Student: What surface does this antibody Fv cover on its target, a nucleotidyltransferase from Actinomycetota?

The target sequence is: MNAPRPALVEQGFDGAPRVVNRQLVAVVREEWRVVDRWWTEEPVDRRYFDVVLESGQNVCVYRDQEASSWFTQNA

The starting design is: VH: QVQLVQSGAEVKKPGASVKVSCKAFGYTFTDYGMHWVRQAPGQGLEWVGWINPKSGETNYAQKFQGRVTMTRDTSISTAYMELSRLRSDDTAVYYCARSNITYNPFDIWGQGTMVTVSS VL: DIQMTQSPSSVSASVGDRVTIACRASESVYIFLNWYQQRPGKAPQLLIYAANKLQSGVPSRFSGSGSGTDFTLTINSLQPEDFATYYCQQVFKQPVTFGGGTKLEIK

Structure prediction before any mutation:
């Protein structure tokens, strides 16, 4: 699994990514939310998007809901 | 076959509330966002807000914050918009419209519900 | 809020004419701009999304262009059924905002 990398994302009114690292999102193929470790001191709450960028690149983009920060992973 | 069917016209007095329904047919209700847009007589289009039918998450235009509530019932594929403390300048046709998450086209609109607020 | 300015507010044209309607955003909306047609007494109908993508079922005489702040809707070979009001809409940032509309009248 590729390590997540911080990403610059402009999101829309629905929380979906519009622009990822200066590339337009051409397609949002799938979205899902991961909630885990809520019983610990380091909970996970992430909203994931499987996207195709305008370059044709497939990337997975997620937002850490608690930190309000975005990351990419290779698809 | 894909369509949105709204509840009938309403006549209300200032200070009252109105709740408009929007029933979806021919598609998976939870796969598309639902918007509410209004149009006063002879005027343009004004966005009221949006609801995610899957999660129930909402986002409202600032001028409606505190007066509008958007809900849905996924078991009957129906979205609702309730506007409280009505005043005469709330008189408008209220539309529901669905959107796709990609580029957010509002590709299907309801027929509109006329809400008239008069003393 | 992103303000959307349409021009002209109305236009009178003949069947067969080419009509161009402009839409300007107060800040960049990239390509997140839609065009709608509204006939009297009816709900708006989507024509163009993502600035230049033609909605399924819309006649090819309609086209959109532009990005950033300046956008254009073009109707080639105007037909009698094109008599309507046209709206642009940005969907980049909340609140979603519409242009003021352009009323197309047939001479």
């Amino acid at each position: 699994m590729n390590a997540p990398r911080p990403a610059l994302v402009e999101q829309g009114f629905d929380g979906a990514p519009r622009v990822v690292n200066r590339q337009l999102v051409a397609v949002v193929r799938e979205e899902w939310r991961v909630v885990d470790r809520w019983w610990t001191e380091e909970p996970v709450d992430r909203r994931y998007f499987d996207v195709v960028l305008e370059s044709g690149q497939n990337v997975c983009v997620y937002r850490d809901q608690e930190a309000s920060s975005w990351f990419t992973q290779n698809a | 076959q894909v369509q949105l069917v709204q509840s009938g016209a309403e006549v209300k007095k200032p200070g009252a509330s109105v709740k408009v329904s929007c029933k979806a047919f021919g598609y998976t209700f939870t796969d598309y966002g639902m918007h509410w847009v209004r149009q006063a007589p002879g005027q343009g289009l004004e966005w009221v807000g949006w609801i995610n039918p899957k999660s129930g998450e909402t986002n409202y235009a600032q001028k409606f914050q505190g007066r509008v509530t958007m809900t849905r019932d996924t078991s009957i594929s129906t979205a609702y918009m309730e506007l409280s403390r009505l005043r005469s300048d709330d008189t408008a046709v209220y539309y529901c419209a669905r959107s796709n998450i990609t580029y957010n086209p509002f590709d299907i609109w309801g027929q509109g519900t006329m809400v008239t607020v008069s003393s | 809020d992103i303000q959307m300015t349409q021009s002209p507010s109305s236009v009178s044209a003949s069947v067969g004419d080419r009509v161009t309607i402009a839409c300007r955003a107060s800040e960049s909306v990239y390509i997140f701009l839609n065009w709608y047609q509204q006939r009297p007494g009816k709900a708006p109908q989507l024509l163009i999304y993502a600035a230049n993508k033609l909605q399924s079922g819309v006649p090819s005489r309609f086209s959109g262009s532009g990005s950033g702040t300046d956008f254009t809707l073009t109707i080639n070979s105007l037909q009698p059924e094109d008599f309507a009001t046209y709206y642009c809409q940005q969907v980049f940032k909340q609140p979603v905002t519409f242009g003021g509309g352009t009323k197309l009248e047939i001479k």

Tutor: It covers a patch of strands and loops where hydrophobic side chains lie among charged ones. All structures and binding outcomes here come from computation, not measurement. Numbering runs sequentially along each chain rather than following an antibody scheme.

Student: What happens with Y to H at position 103 and N to R at position 104 in VH's CDR-H3?

Tutor: Y103 rests on target A26, while N104 touches target F13 and hydrogen-bonds to target R18. The pair is predicted to be very harmful, and no reliable complex emerges. An arginine beside target R18 may be repelled, though either mutation could be responsible.

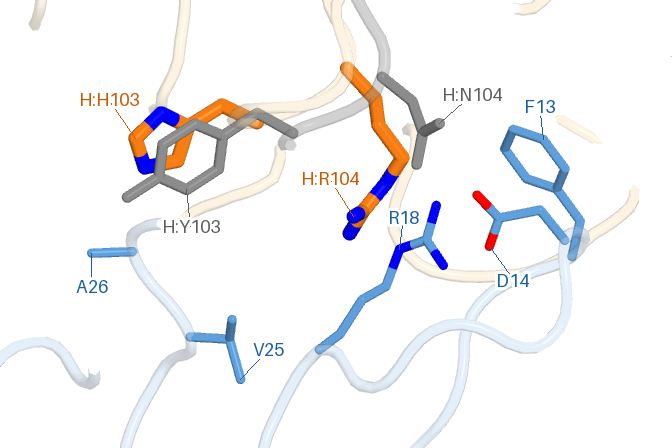
VH Y to H at position 103 and N to R at position 104 near target F13, D14, R18 and A26, with old side chains gray, new ones orange and target residues blue. Only one of the repeated predictions is pictured each time, with dashes for its possible hydrogen bonds; the text follows the consensus of the predictions, so the two can differ.

Student: And VH H to W at position 35, with VL I to S at position 31?

Tutor: H35 contacts target F13, and I31 contacts target L24. This variant is predicted to be harmful, and its placement is uncertain. Tryptophan might crowd the site, while serine offers less hydrophobic surface.

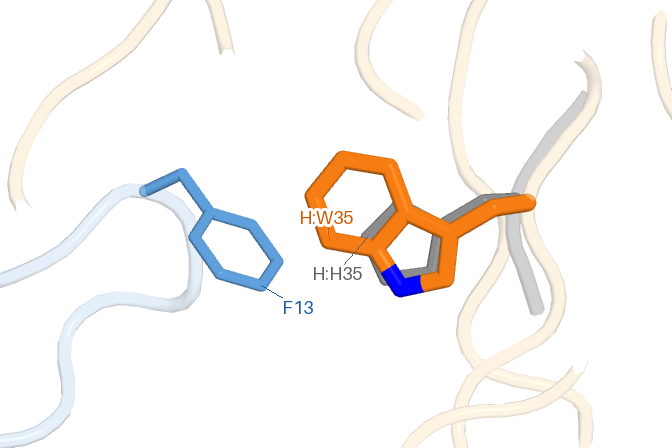
VH H to W at position 35, beside target F13.

Student: What about VH Y to K at position 103, with VL F to H at position 32?

Tutor: Y103 meets target A26, and F32, in CDR-L1, lies against target R18 and L24. The prediction is strongly harmful, with no dependable binding geometry. Both replacements are more polar and probably suit these packing sites poorly.

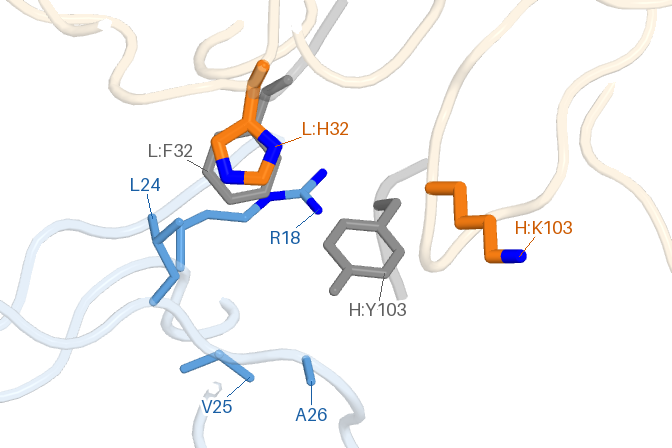
VH Y to K at position 103 and VL F to H at position 32, near target R18, L24 and A26.

Student: Suppose VH has Y to F at position 103, and VL has Q to E at position 94?

Tutor: Y103 sits on target A26, while Q94, in CDR-L3, only grazes target F13. Together the mutations are predicted to be helpful, making this the best design so far. F103 keeps its contact and E94 settles against target F13. The tyrosine hydroxyl seems dispensable, but neither mutation can take sole credit.

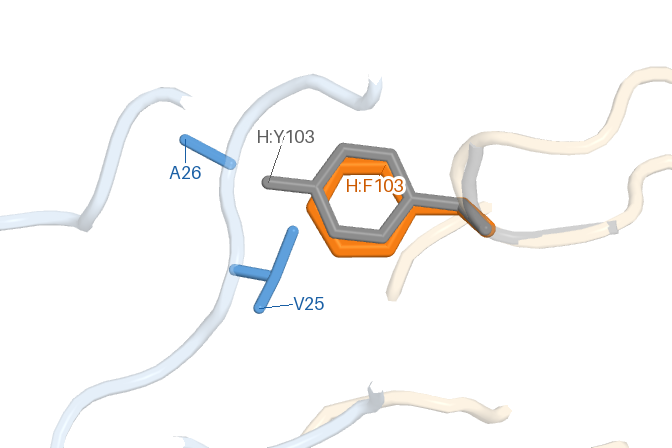
VH Y to F at position 103, beside target V25 and A26.

Student: From there, what about VH N to Q at position 104 and VL F to K at position 92?

Tutor: N104 touches target F13 and hydrogen-bonds to target R18, and F92 covers target E10 and R18. Changing both is predicted to be very harmful, leaving no trustworthy arrangement. Glutamine may be too long for that hydrogen bond, and lysine replaces a broad ring with a flexible, charged chain.

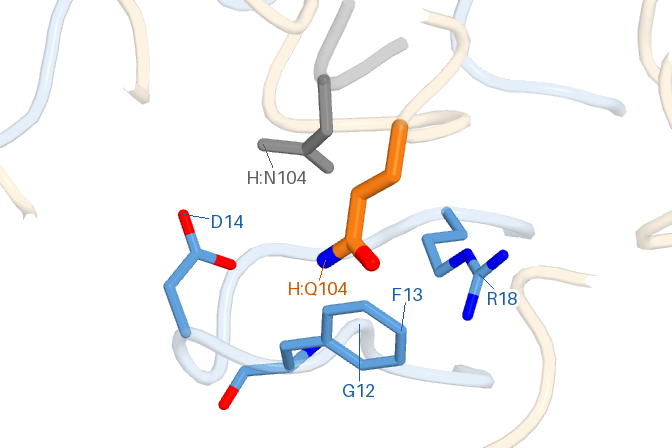
VH N to Q at position 104, near target F13, D14 and R18.

Student: And VL Y to T at position 30, alone?

Tutor: In the best design so far, Y30 hydrogen-bonds to target E10 and leans on target V19 and L24. Threonine is predicted to be highly harmful. The complex becomes uncertain, plausibly because so short a side chain cannot reach those partners.

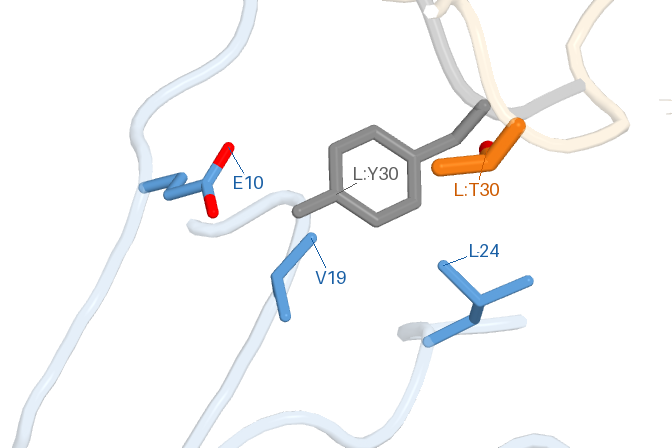
VL Y to T at position 30, near target E10, V19 and L24.

Student: What does VL K to G at position 93 do?

Tutor: K93, in CDR-L3, makes no consistent target contact. The mutation is predicted to be helpful and is carried forward. G93 merely brushes target F13, so contacts hardly explain the gain. Perhaps glycine lets the loop adopt a more favorable shape.

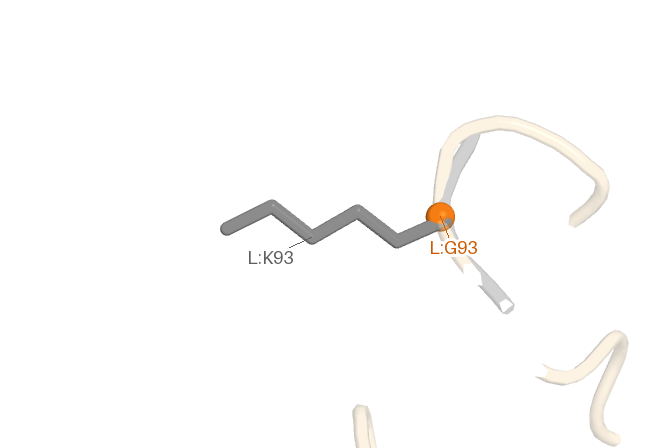
VL K to G at position 93, with no target residue close enough to draw.

Student: How about H to I at position 35 and N to K at position 59, both in VH?

Tutor: H35 touches target F13, and N59 hydrogen-bonds to that residue's backbone. The pair is predicted to be harmless but brings no gain and is not kept. Both replacements preserve those roles, while VH F106 and VL V91 also meet target F13. This pocket apparently tolerates some variation.

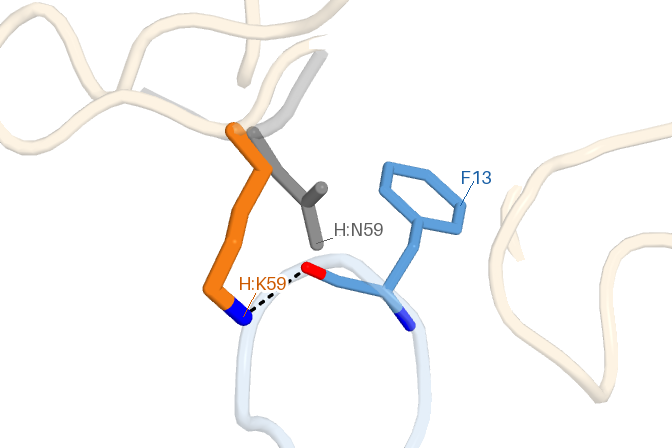
VH N to K at position 59, beside target F13.

Student: And VH F to T at position 103, with VL E to Q at position 94?

Tutor: F103 lies on target A26, and E94 on target F13. This combination is predicted to be very harmful. Q94 retains its contact, whereas T103 has no lasting one. That points toward the missing ring, although the variant doesn't isolate it.

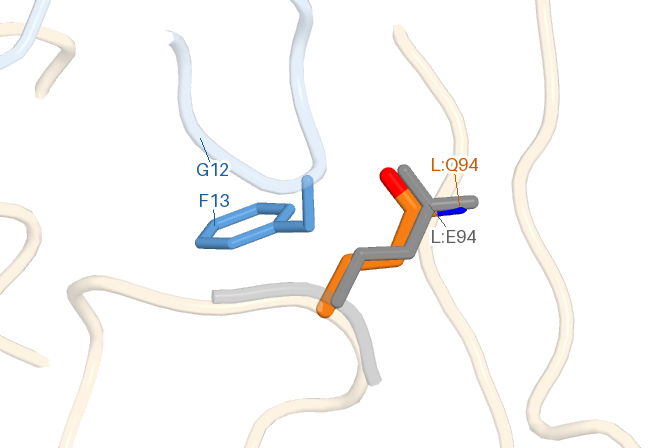
VL E to Q at position 94, near target G12 and F13.

Student: What follows from Y to L at position 30 and F to G at position 32 in VL?

Tutor: Between them, the rings engage target E10, R18, V19 and L24. Replacing them is predicted to be severely harmful, with no clear docking arrangement. Leucine's side chain cannot hydrogen-bond and glycine has none, so both polar contact and packing probably suffer.

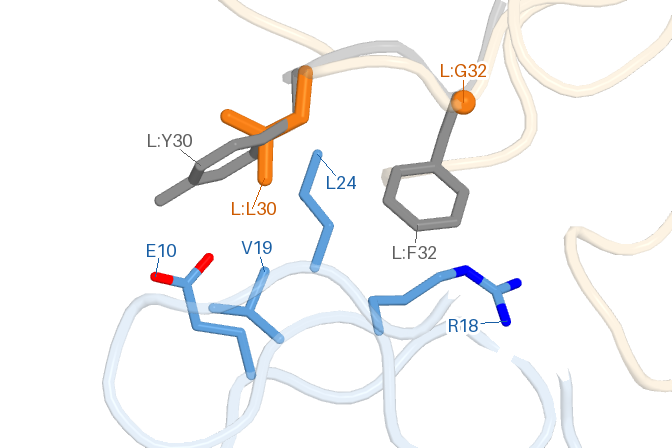
VL Y to L at position 30 and F to G at position 32, near target E10, R18, V19 and L24.

Student: And VL F to P at position 32 by itself?

Tutor: F32 presses against target R18 and L24. Proline is predicted to be very harmful. It holds no regular target contact, and VH I101 also loses target A16. Removing the ring and constraining the backbone may shift the wider interface.

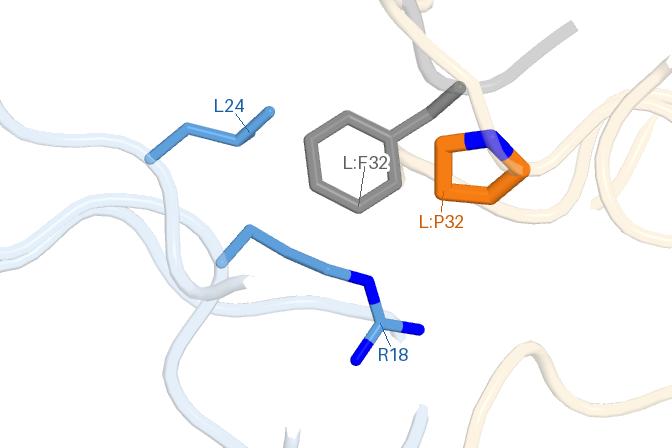
VL F to P at position 32, beside target R18 and L24.

Student: What about F to W at position 32 with V to Y at position 91, both in VL?

Tutor: F32 contacts target R18 and L24, and V91's backbone hydrogen-bonds to that arginine. The predicted effect is very harmful, and the binder cannot be placed reliably. Two enlarged side chains may overcrowd the site.

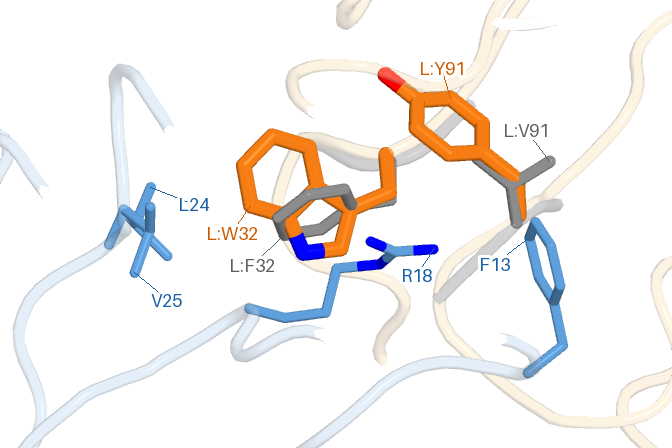
VL F to W at position 32 and V to Y at position 91, near target F13, R18 and L24.

Student: Suppose VH takes H to R at position 35 and N to V at position 104?

Tutor: Both original residues touch target F13, and N104 now hydrogen-bonds to target D14 and R18. This variant is predicted to be strongly harmful and yields no convincing complex. Valine lacks the amide for those bonds, while arginine may bury a charge beside the target's ring.

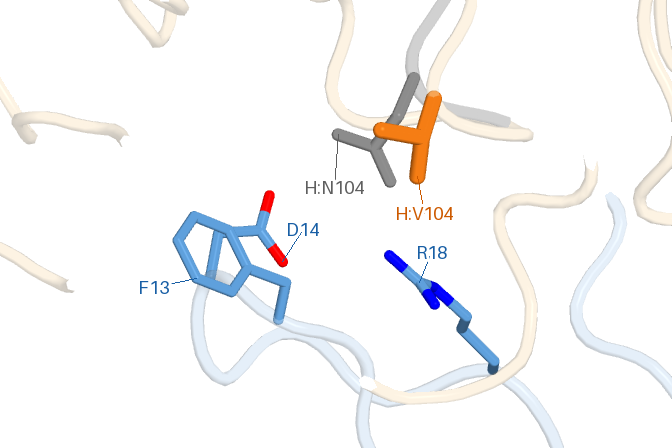
VH N to V at position 104, near target F13, D14 and R18.

Student: How does VH E to R at position 57 fare with VL E to N at position 94?

Tutor: E57, in CDR-H2, forms a salt bridge with target R47, and E94 touches target F13. The result is predicted to be neutral, so neither mutation is kept. N94 preserves its contact. R57 bridges to target E31 and hydrogen-bonds to target D14's backbone, but lies against the like-charged target R47. Meanwhile, CDR-H3 trades contacts with target A16 and V28 for target V27 and a backbone hydrogen bond to target A26. Gains and losses seem to cancel.

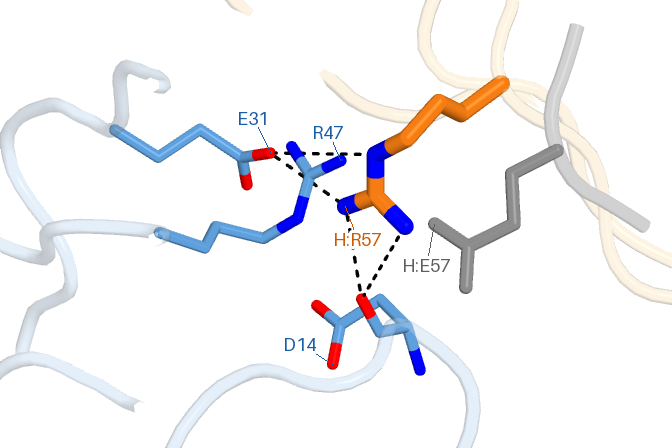
VH E to R at position 57, near target D14, E31 and R47.

Student: And VL V to Q at position 91?

Tutor: V91 reaches target R18 through a backbone hydrogen bond. Glutamine is predicted to be very harmful. It keeps that bond and adds another to the same arginine, and VH F103 gains a backbone bond to target A26. However, VH I101 loses target A16 and V28, and VH T102 loses its bond to target V28. Similar losses accompany the previous, neutral variant, so they don't fully explain this outcome. A longer, polar side chain may fit poorly here.

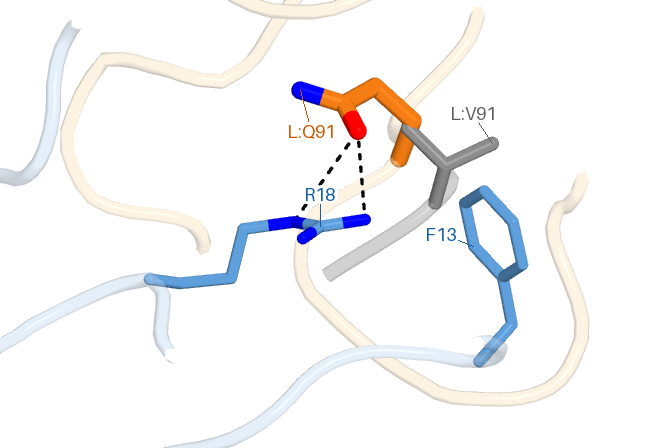
VL V to Q at position 91, beside target F13 and R18.

Student: What about Y to R at position 30 and F to W at position 32 in VL?

Tutor: Y30 hydrogen-bonds to target E10 and touches target V19 and L24, while F32 meets target R18 and L24. The pair is predicted to be helpful and is kept. R30 forms a salt bridge with target E10 and still touches target L24. W32 retains both partners, and VL F92's backbone gains a hydrogen bond to target R18. Charge pairing and a broader ring may both contribute. Since tryptophan fits here, VL Y91 looks the likelier problem in its earlier pairing.

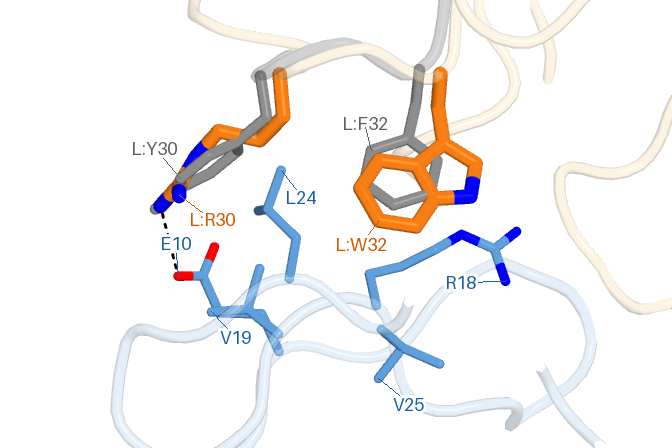
VL Y to R at position 30 and F to W at position 32, near target E10, R18, V19 and L24.

Student: Which design is best overall?

Tutor: The one carrying VH F103 with VL R30, W32, G93 and E94. It is predicted to be far better than the start, with a confidently modelled interface.

Its sequence is: VH: QVQLVQSGAEVKKPGASVKVSCKAFGYTFTDYGMHWVRQAPGQGLEWVGWINPKSGETNYAQKFQGRVTMTRDTSISTAYMELSRLRSDDTAVYYCARSNITFNPFDIWGQGTMVTVSS VL: DIQMTQSPSSVSASVGDRVTIACRASESVRIWLNWYQQRPGKAPQLLIYAANKLQSGVPSRFSGSGSGTDFTLTINSLQPEDFATYYCQQVFGEPVTFGGGTKLEIK

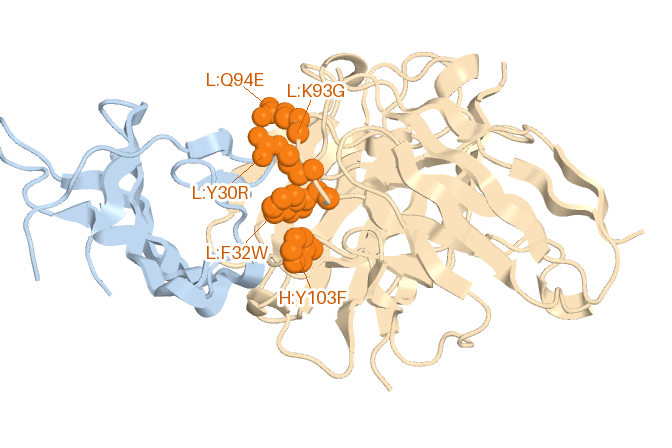
The whole final complex, with the target pale blue, the binder pale orange and side chains that differ from the start as orange spheres.

Student: So what does this target want from a binder?

Tutor: The predictions favor surrounding target F13, here with VH H35, W47 and W50 and VL E94 and V96, with some latitude at VH 35 and 59 and VL 94. Around target R18, they favor a short amide at VH 104, large hydrophobic rings at VL 32 and 92, and compact valine at VL 91. They also prefer an aromatic ring like phenylalanine's at VH 103 against target A26, glycine at VL 93, and a long side chain at VL 30 that pairs with target E10 while covering target L24.

They disfavor shortening VL 30, stripping away those rings, enlarging VL 91 or replacing VH N104. Several of these preferences rest only on paired mutations, and an extra hydrogen bond does not guarantee better predicted binding.